# Shaping a minibinder for the toxin CcdB

How can one small protein suit a surface that is greasy in some places and charged in others? This site on the Enterobacterales toxin CcdB, built largely from loops and strands, mixes leucines, valines and aromatic rings with charged side chains and exposed backbone groups. Covering hydrophobic surface is generally favorable, but polar groups give up their contact with water at a cost.

The target sequence: MTQFDVYCNHGRGREHYPYFMVLQHDLFDALSTRLVVPLAHRGGLVPVKGIHLCLSIEGKECLVLMDLMTSVDRQRLARTPVGSAQSLRTEIIAALDLLVTGI

The starting binder, 71 residues long: SRYLSLRDAREALEVYREGRGEDGIKSEEAWDLGMQAVHEFMRAGEDEERRRRVVEEYERLIRAALARAAQ

The predicted pose of the binder on its target:
């Protein structure tokens, strides 16, 4: 499990939020929980600028919903990732700055 | 044009927070409703009146779910 890896959501809410992205740094791999961000399929959704980021997963456009970050037990995540948001690292950090500082 | 501003999204964030049960009351139903509200808010998009209706409807549903969980 590596930072920015994307996993299928096998639990509640998967009909609207089919994936989770791991946000926490790999330094914290020993924790039983994971700080994650849900993904929704793009579809006809209108994203919020700066905090909803675009990413292709399994051939479909998705939104990475930074404002919906939450903590889950690591057992909620599938064993194998289906993609990665590593390419969005700069944008993810910028979204976190915006959420924390308001700028 | 294909993006909402943070200001427009503030109401949906408030609804999501209500669903998480801020007073120590946990309800999976209320949390699910909060997540559904955010999804429907994004679906309403630039339709301000539809966004407002989503917020009002889900606030009511979430409060009812939390009240049931408190019993």
């Amino acid at each position: 499990m590596t930072q920015f890896d994307v996993y299928c959501n096998h639990g509640r809410g998967r009909e609207h939020y089919p994936y989770f992205m791991v946000l926490q740094h790999d330094l914290f791999d020993a924790l039983s929980t994971r700080l994650v961000v849900p993904l929704a399929h793009r579809g006809g959704l209108v994203p919020v600028k700066g905090i909803h980021l675009c990413l292709s997963i399994e051939g479909k456009e998705c939104l990475v919903l930074m404002d919906l970050m939450t903590s889950v037990d690591r057992q909620r995540l599938a064993r194998t990732p289906v993609g990665s948001a590593q390419s969005l690292r700069t944008e993810i950090i910028a979204a976190l700055d915006l959420l924390v500082t308001g700028i | 044009s294909r993006y909402l501003s943070l200001r427009d999204a503030r109401e949906a964030l408030e609804v999501y927070r209500e669903g998480r049960g801020e007073d120590g009351i946990k309800s999976e139903e209320a949390w699910d409703l909060g997540m559904q509200a955010v999804h429907e808010f994004m679906r309403a998009g630039e339709d301000e009146e539809r966004r407002r209706r989503v917020v009002e409807e889900y606030e009511r549903l979430i409060r009812a779910a939390l009240a049931r969980a408190a019993q």

All structures and binding effects here are computed estimates that would need testing by experiment. Each round makes one edit to the parent, the best design so far.

## The binder's two contact helices

Should we worry about H39L, given that binder H39, on helix 2, rests against target H16 and L45 and hydrogen-bonds through its backbone to target Y17? Yes, binding is predicted to worsen, and the edit is dropped. No reliable bound arrangement emerges, so it is only a guess that leucine lacks a useful ring shape or polarity.

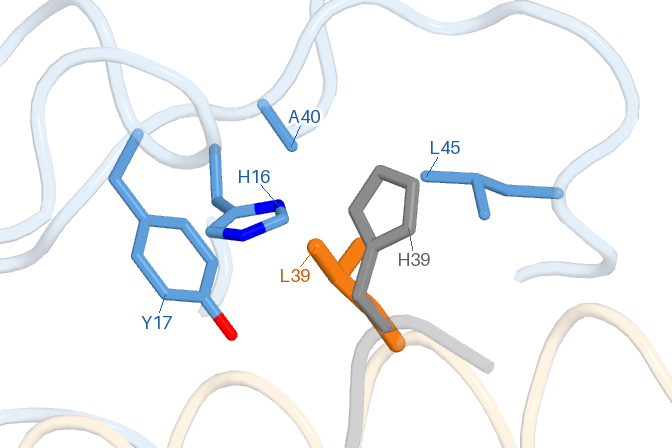
H39L is shown with the old side chain in gray, the new one in orange, and target H16, Y17, A40 and L45 in blue. Here and below, any dashes link polar atoms that lie close in one sampled model; some don't hold up in repeat predictions, and the text doesn't count them.

Binder E28 forms a salt bridge with target R12, so how does E28Y compare with the parent? It is expected to underperform, and glutamate stays. The variant cannot be placed on the target with confidence, but losing a negative charge beside arginine is a plausible cost.

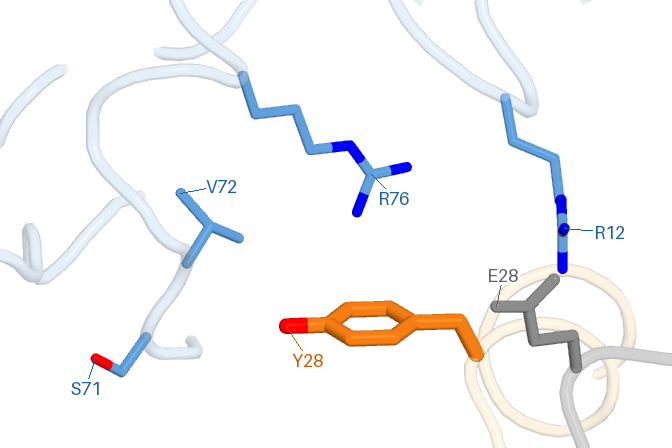
E28Y is shown with target R12, S71, V72 and R76.

Binder E18, on helix 1, has no lasting contact with the target, so which ranks higher, E18L or the parent? The variant is predicted to bind more strongly and becomes the parent. L18 finds no steady partner either, so contacts do not explain the gain. Leucine's liking for helices may help the binder hold its shape.

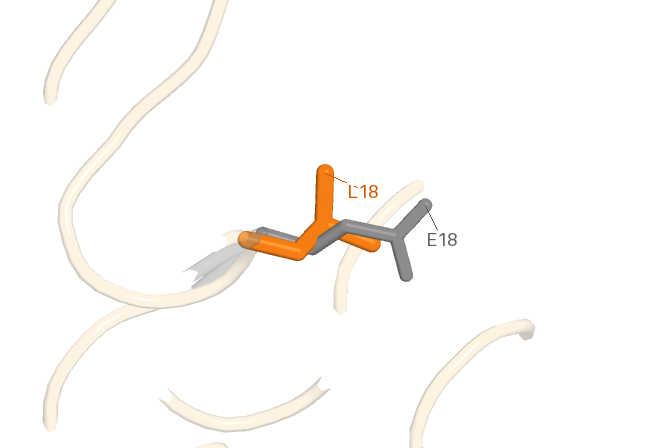
E18L is shown with no target residue near enough to draw.

Does L13Q, which replaces a binder leucine lying against target D67, disrupt association? No, predicted association improves greatly, and the edit is carried forward with E18L.

Q13 still touches target D67 and now hydrogen-bonds to it. An amide probably suits this spot because it offers the carboxylate a partner, which leucine cannot. Shifts elsewhere may also matter: binder R20 reaches target T70, and binder W31 meets target F20 and T70. Meanwhile binder D32 loses its salt bridge to target R12, and binder M35 leaves target L68.

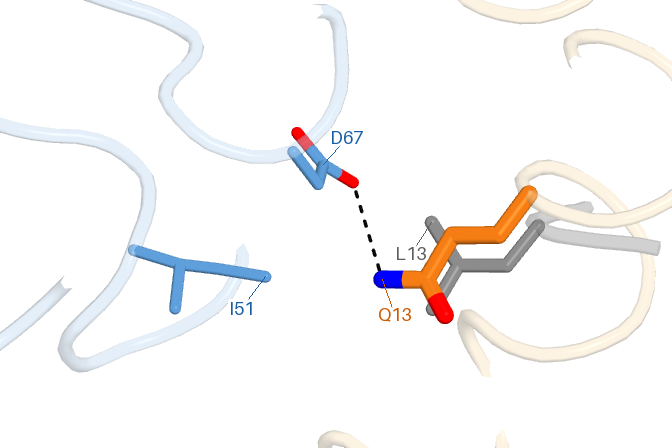
L13Q is shown with target I51 and D67.

Would L6Y disturb binding where binder L6 nestles against target V48, I51 and L98? Yes, modelled binding weakens, so leucine stays. Y6 keeps target V48 and hydrogen-bonds to the backbone of target K49, but loses the other two hydrophobic partners. The new bond apparently cannot repay the poorer fit of a large ring.

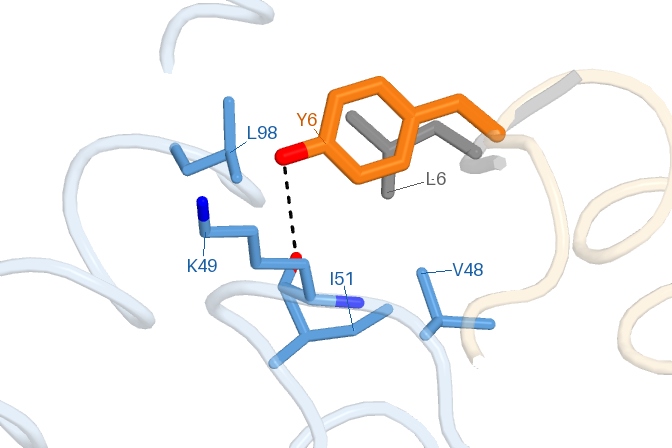
L6Y is shown with target V48, K49, I51 and L98.

## Along the face of helix 2

Is D32R a cause for concern, with binder D32 still touching target R12? Yes, binding is predicted to worsen sharply, and the edit is discarded. R32 lies against target R12 and G13, bringing two positive charges together, while binder W31 loses target F20. Repulsion between the arginines is the likely cause.

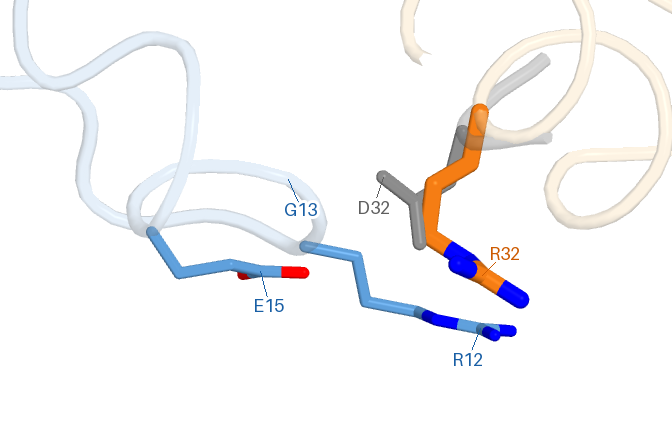
D32R is shown with target R12, G13 and E15.

Binder M42 sits among target L45, V46, H52 and L65, and shares a backbone-to-backbone hydrogen bond with V46. How does M42S measure up? It is expected to fall short of the parent, which is retained. S42 keeps that bond and adds another to the backbone of target V46, but packs only against L45. Serine is probably too small and polar to fill methionine's place.

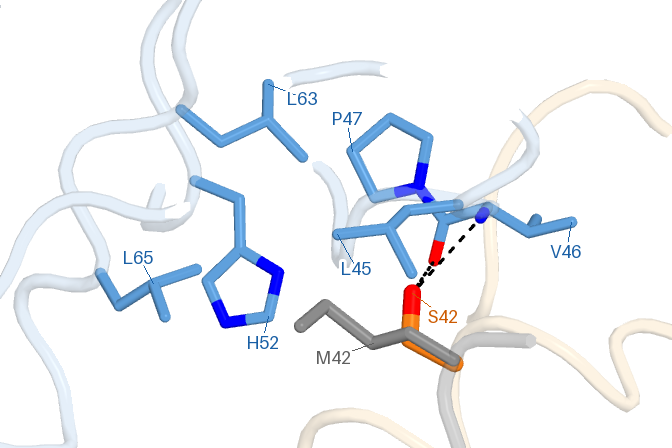
M42S is shown with target L45, V46, P47, H52, L63 and L65.

Which is favored, H39N or the parent, whose H39 now contacts target H16, Y17 and L45? The parent is predicted to bind far more strongly and stays. N39 retains the hydrogen bond from its backbone to target Y17 but none of the packing, and binder L4 and A9 lose target V48. With leucine and asparagine both falling short, histidine's flat ring seems to matter.

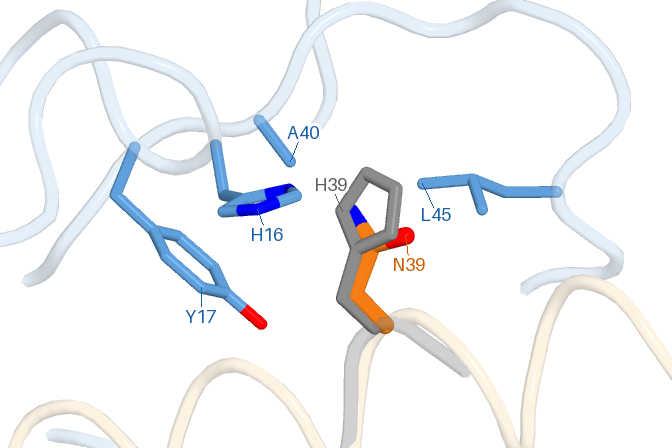
H39N is shown with target H16, Y17, A40 and L45.

Does M42R upset association, given binder M42's place among target L45, V46, H52 and L65? Yes, computed association is severely disrupted, and methionine is kept. There is no dependable bound structure to inspect. A long, charged side chain is presumably hard to accommodate in this mostly hydrophobic pocket.

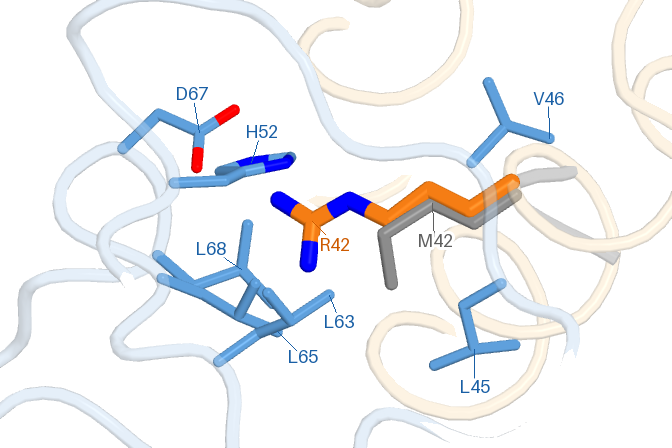
M42R is laid onto the parent's pose, with target L45, V46, H52, L63, L65, D67 and L68.

Binder M35 leans on target Y17 and P38, with its backbone hydrogen-bonded to Y17, so would M35V disrupt binding? Yes, the predicted loss is large, and the parent stands. V35 touches target Y17 and L68 but loses P38 and the hydrogen bond, while binder W31 trades target F20 and V72 for Y17. Short, branched valine probably lacks the reach, and is also less comfortable in a helix.

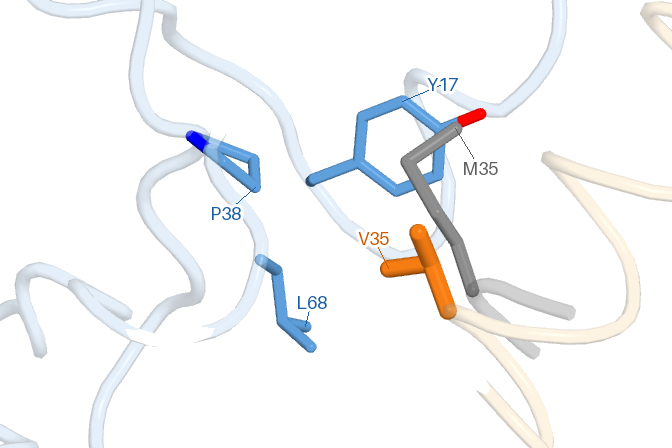
M35V is shown with target Y17, P38 and L68.

## The N-terminal loop and helix 1

Need we worry about L6F, at the binder leucine that meets target V48, I51 and L98? Yes, predicted binding declines, and the edit is set aside. F6 keeps all those partners, but binder L4 and A9 lose target V48, and L4 loses its backbone bond to target K49. Together with L6Y, this suggests that an aromatic ring fits less well than leucine.

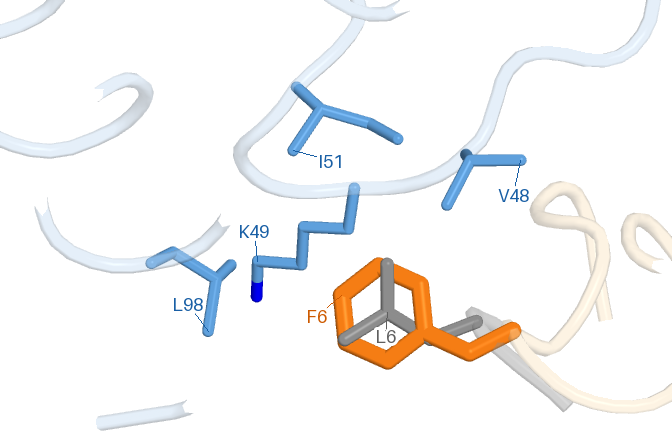
L6F is shown with target V48, K49, I51 and L98.

Binder L4, in the loop, touches target V46 and V48 and pairs its backbone with those of target P47 and K49. How does L4H fare against the parent? It is predicted to do far worse and is not kept. H4 preserves all these contacts, and binder W31 gains target R76, so the contacts leave the loss unexplained. Placing a more polar ring against valines may be costly.

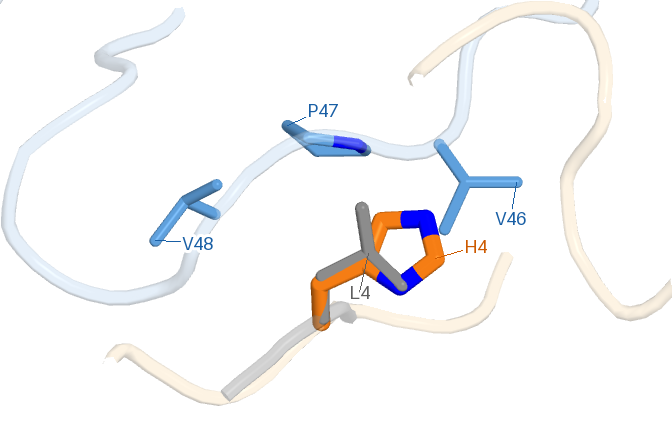
L4H is shown with target V46, P47 and V48.

Binder R7 has no persistent target partner, so which comes out ahead, R7E or the parent? The variant has the stronger predicted binding, and R7E joins E18L and L13Q in the parent.

E7 makes no steady contact either. Binder M42 gains target P47, while binder L4 loses target V48 and its bond to K49, and binder L6 loses target I51. These shifts offer no clear explanation. A more negative binder may suit a site bearing several positive side chains.

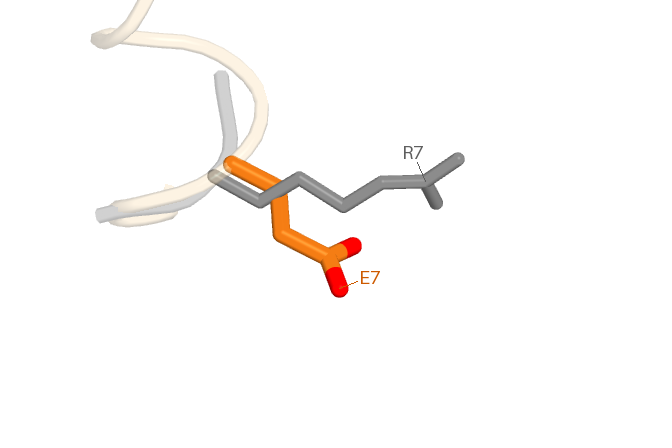
R7E is shown with no target residue near enough to draw.

Does R20H interfere with association where binder R20 rests on target T70? Yes, modelled association weakens, and arginine remains. H20 hydrogen-bonds to target T70, and binder L4 and L6 recover the contacts just lost. However, binder W31, M42 and R43 lose target F20, P47 and L45, respectively. Poorer packing along helix 2 may outweigh the gains.

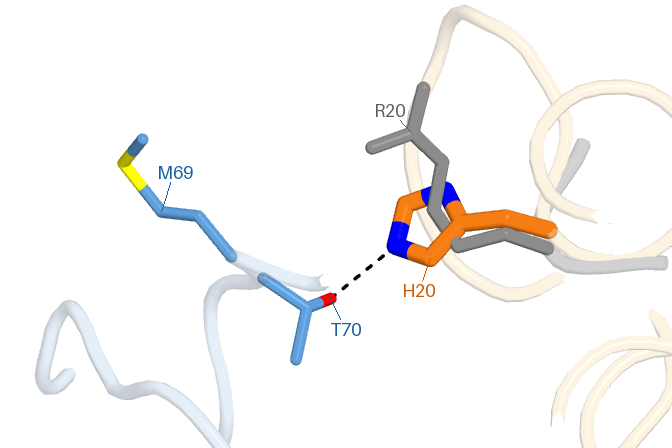
R20H is shown with target M69 and T70.

## Around target L68 and R12

Would V38W, at the binder valine touching target L68, disrupt binding? Yes, predicted binding falls steeply, and the edit is dropped. W38 reaches target Y17, H52 and L65 as well as L68, but binder Q13 and Y16 lose their hydrogen bonds to target D67 and the L68 backbone. The bulky ring may wedge helix 1 away from its partners.

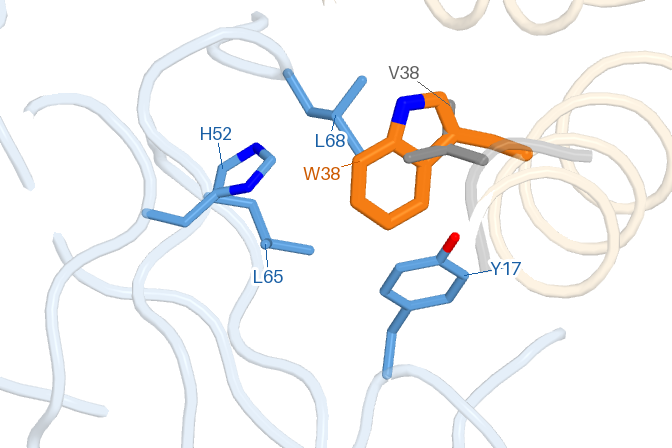
V38W is shown with target Y17, H52, L65 and L68.

Binder E28 now only grazes target R12 and R76, so should E28N concern us? Yes, binding is predicted to be much weaker, and glutamate is retained. N28 lies against target R12, while binder W31 loses target F20 and binder M42 loses target P47 and H52. Both edits at this position remove a negative charge, suggesting that attraction to the arginines counts even without close contact.

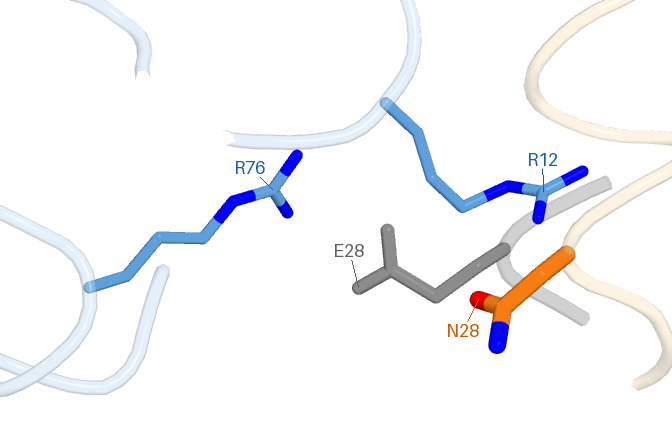
E28N is shown with target R12 and R76.

How does E29F compare with the parent, whose E29 just brushes target R12? It is expected to bind less well and is left behind. F29 is also only in marginal contact with that arginine. Binder L4 and L6 regain some contacts, and binder M42 loses target P47. The edit probably gives up helpful charge without finding a hydrophobic partner.

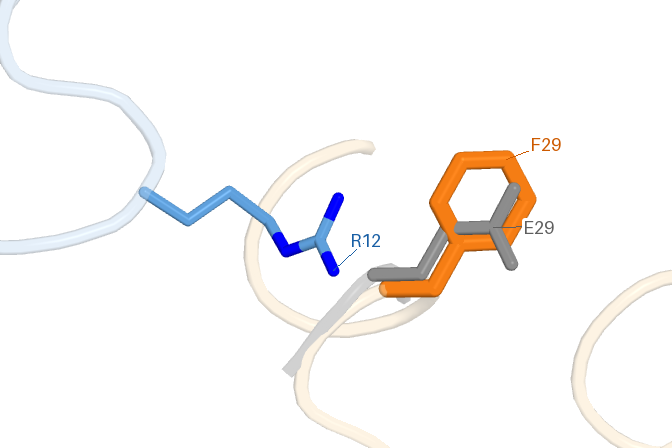
E29F is shown with target R12.

Binder Y16 lies against target L68 and hydrogen-bonds to its backbone, so which ranks higher, Y16F or the parent? Neither: predicted binding is about equal, and the parent stays. F16 keeps the packing without the bond. Binder R20 gains a hydrogen bond to the backbone of target M69, and binder I25 and W31 form new interactions with target T70. Either the hydroxyl adds little or these changes compensate.

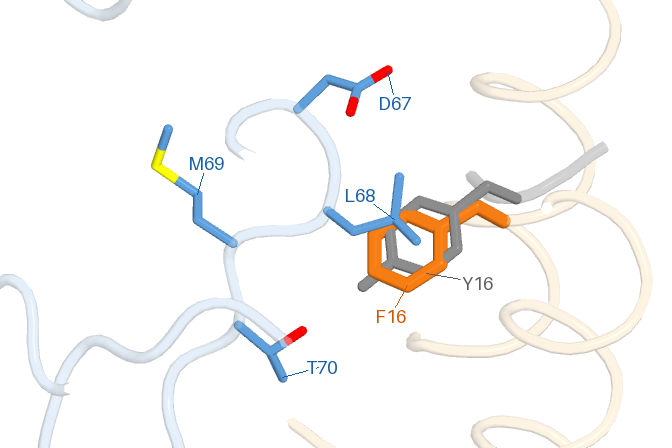
Y16F is shown with target D67, L68, M69 and T70.

Does V38L, which lengthens the binder side chain beside target L68, disrupt association? Yes, computed association is far weaker, so valine stays. L38 still touches target L68, but binder Y16 and H39 lose their hydrogen bonds to target L68 and Y17, and binder W31 loses target F20. As with tryptophan, extra bulk seems to unsettle the surrounding interface.

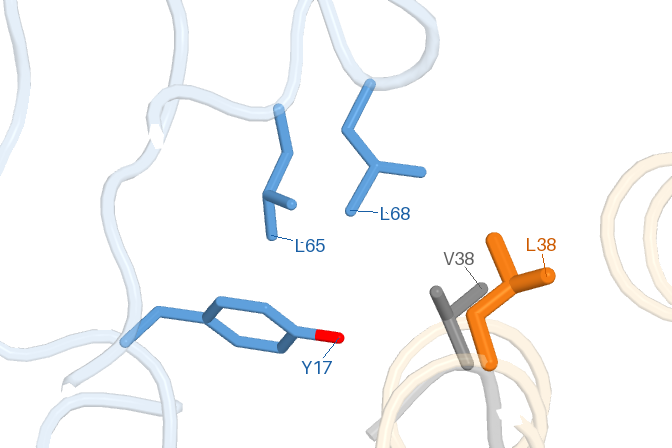
V38L is shown with target Y17, L65 and L68.

## The interface as a whole

Which design comes out best? It carries R7E, L13Q and E18L, and is predicted to bind far better than the starting binder.

Its sequence: SRYLSLEDAREAQEVYRLGRGEDGIKSEEAWDLGMQAVHEFMRAGEDEERRRRVVEEYERLIRAALARAAQ

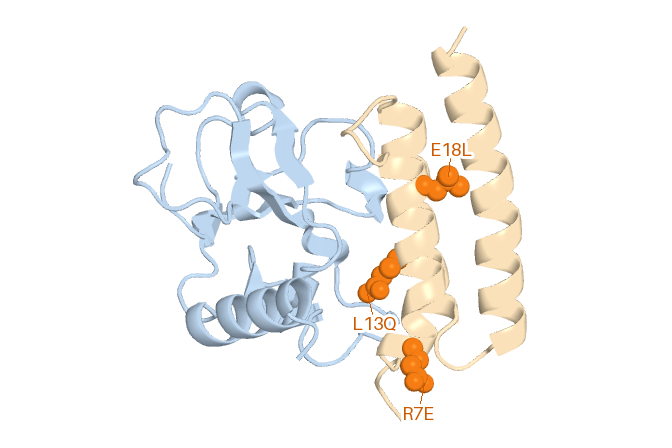
The final complex is shown with the target in pale blue, the binder in pale orange, and the side chains changed by R7E, L13Q and E18L as orange spheres.

What does CcdB want from a binder? The predictions favor a closely fitted face on helix 2. Binder M35 reaches target Y17 and P38, binder H39 sets its ring against target H16, Y17 and L45, and binder M42 fills the pocket around target L45, H52 and L65. A small valine at binder position 38 suits target L68. Binder W31 covers target F20, T70 and V72, though no edit tests it.

Along the binder's loop and helix 1, they favor leucines at positions 4 and 6, a hydrogen-bonding glutamine at 13 opposite target D67, either tyrosine or phenylalanine at 16, and arginine over histidine at 20. Acidic residues are preferred at binder positions 28, 29 and 32, near target R12. Binder E7 and L18 help without steady target contact, for uncertain reasons.

The predictions argue against a positive charge facing target R12 and, in the binder, against extra bulk at 38, aromatic rings at 6, histidine at 4, loss of the ring at 39, a short side chain at 35, and a small polar or charged one at 42. An added contact is seldom worth disturbing the fit around it.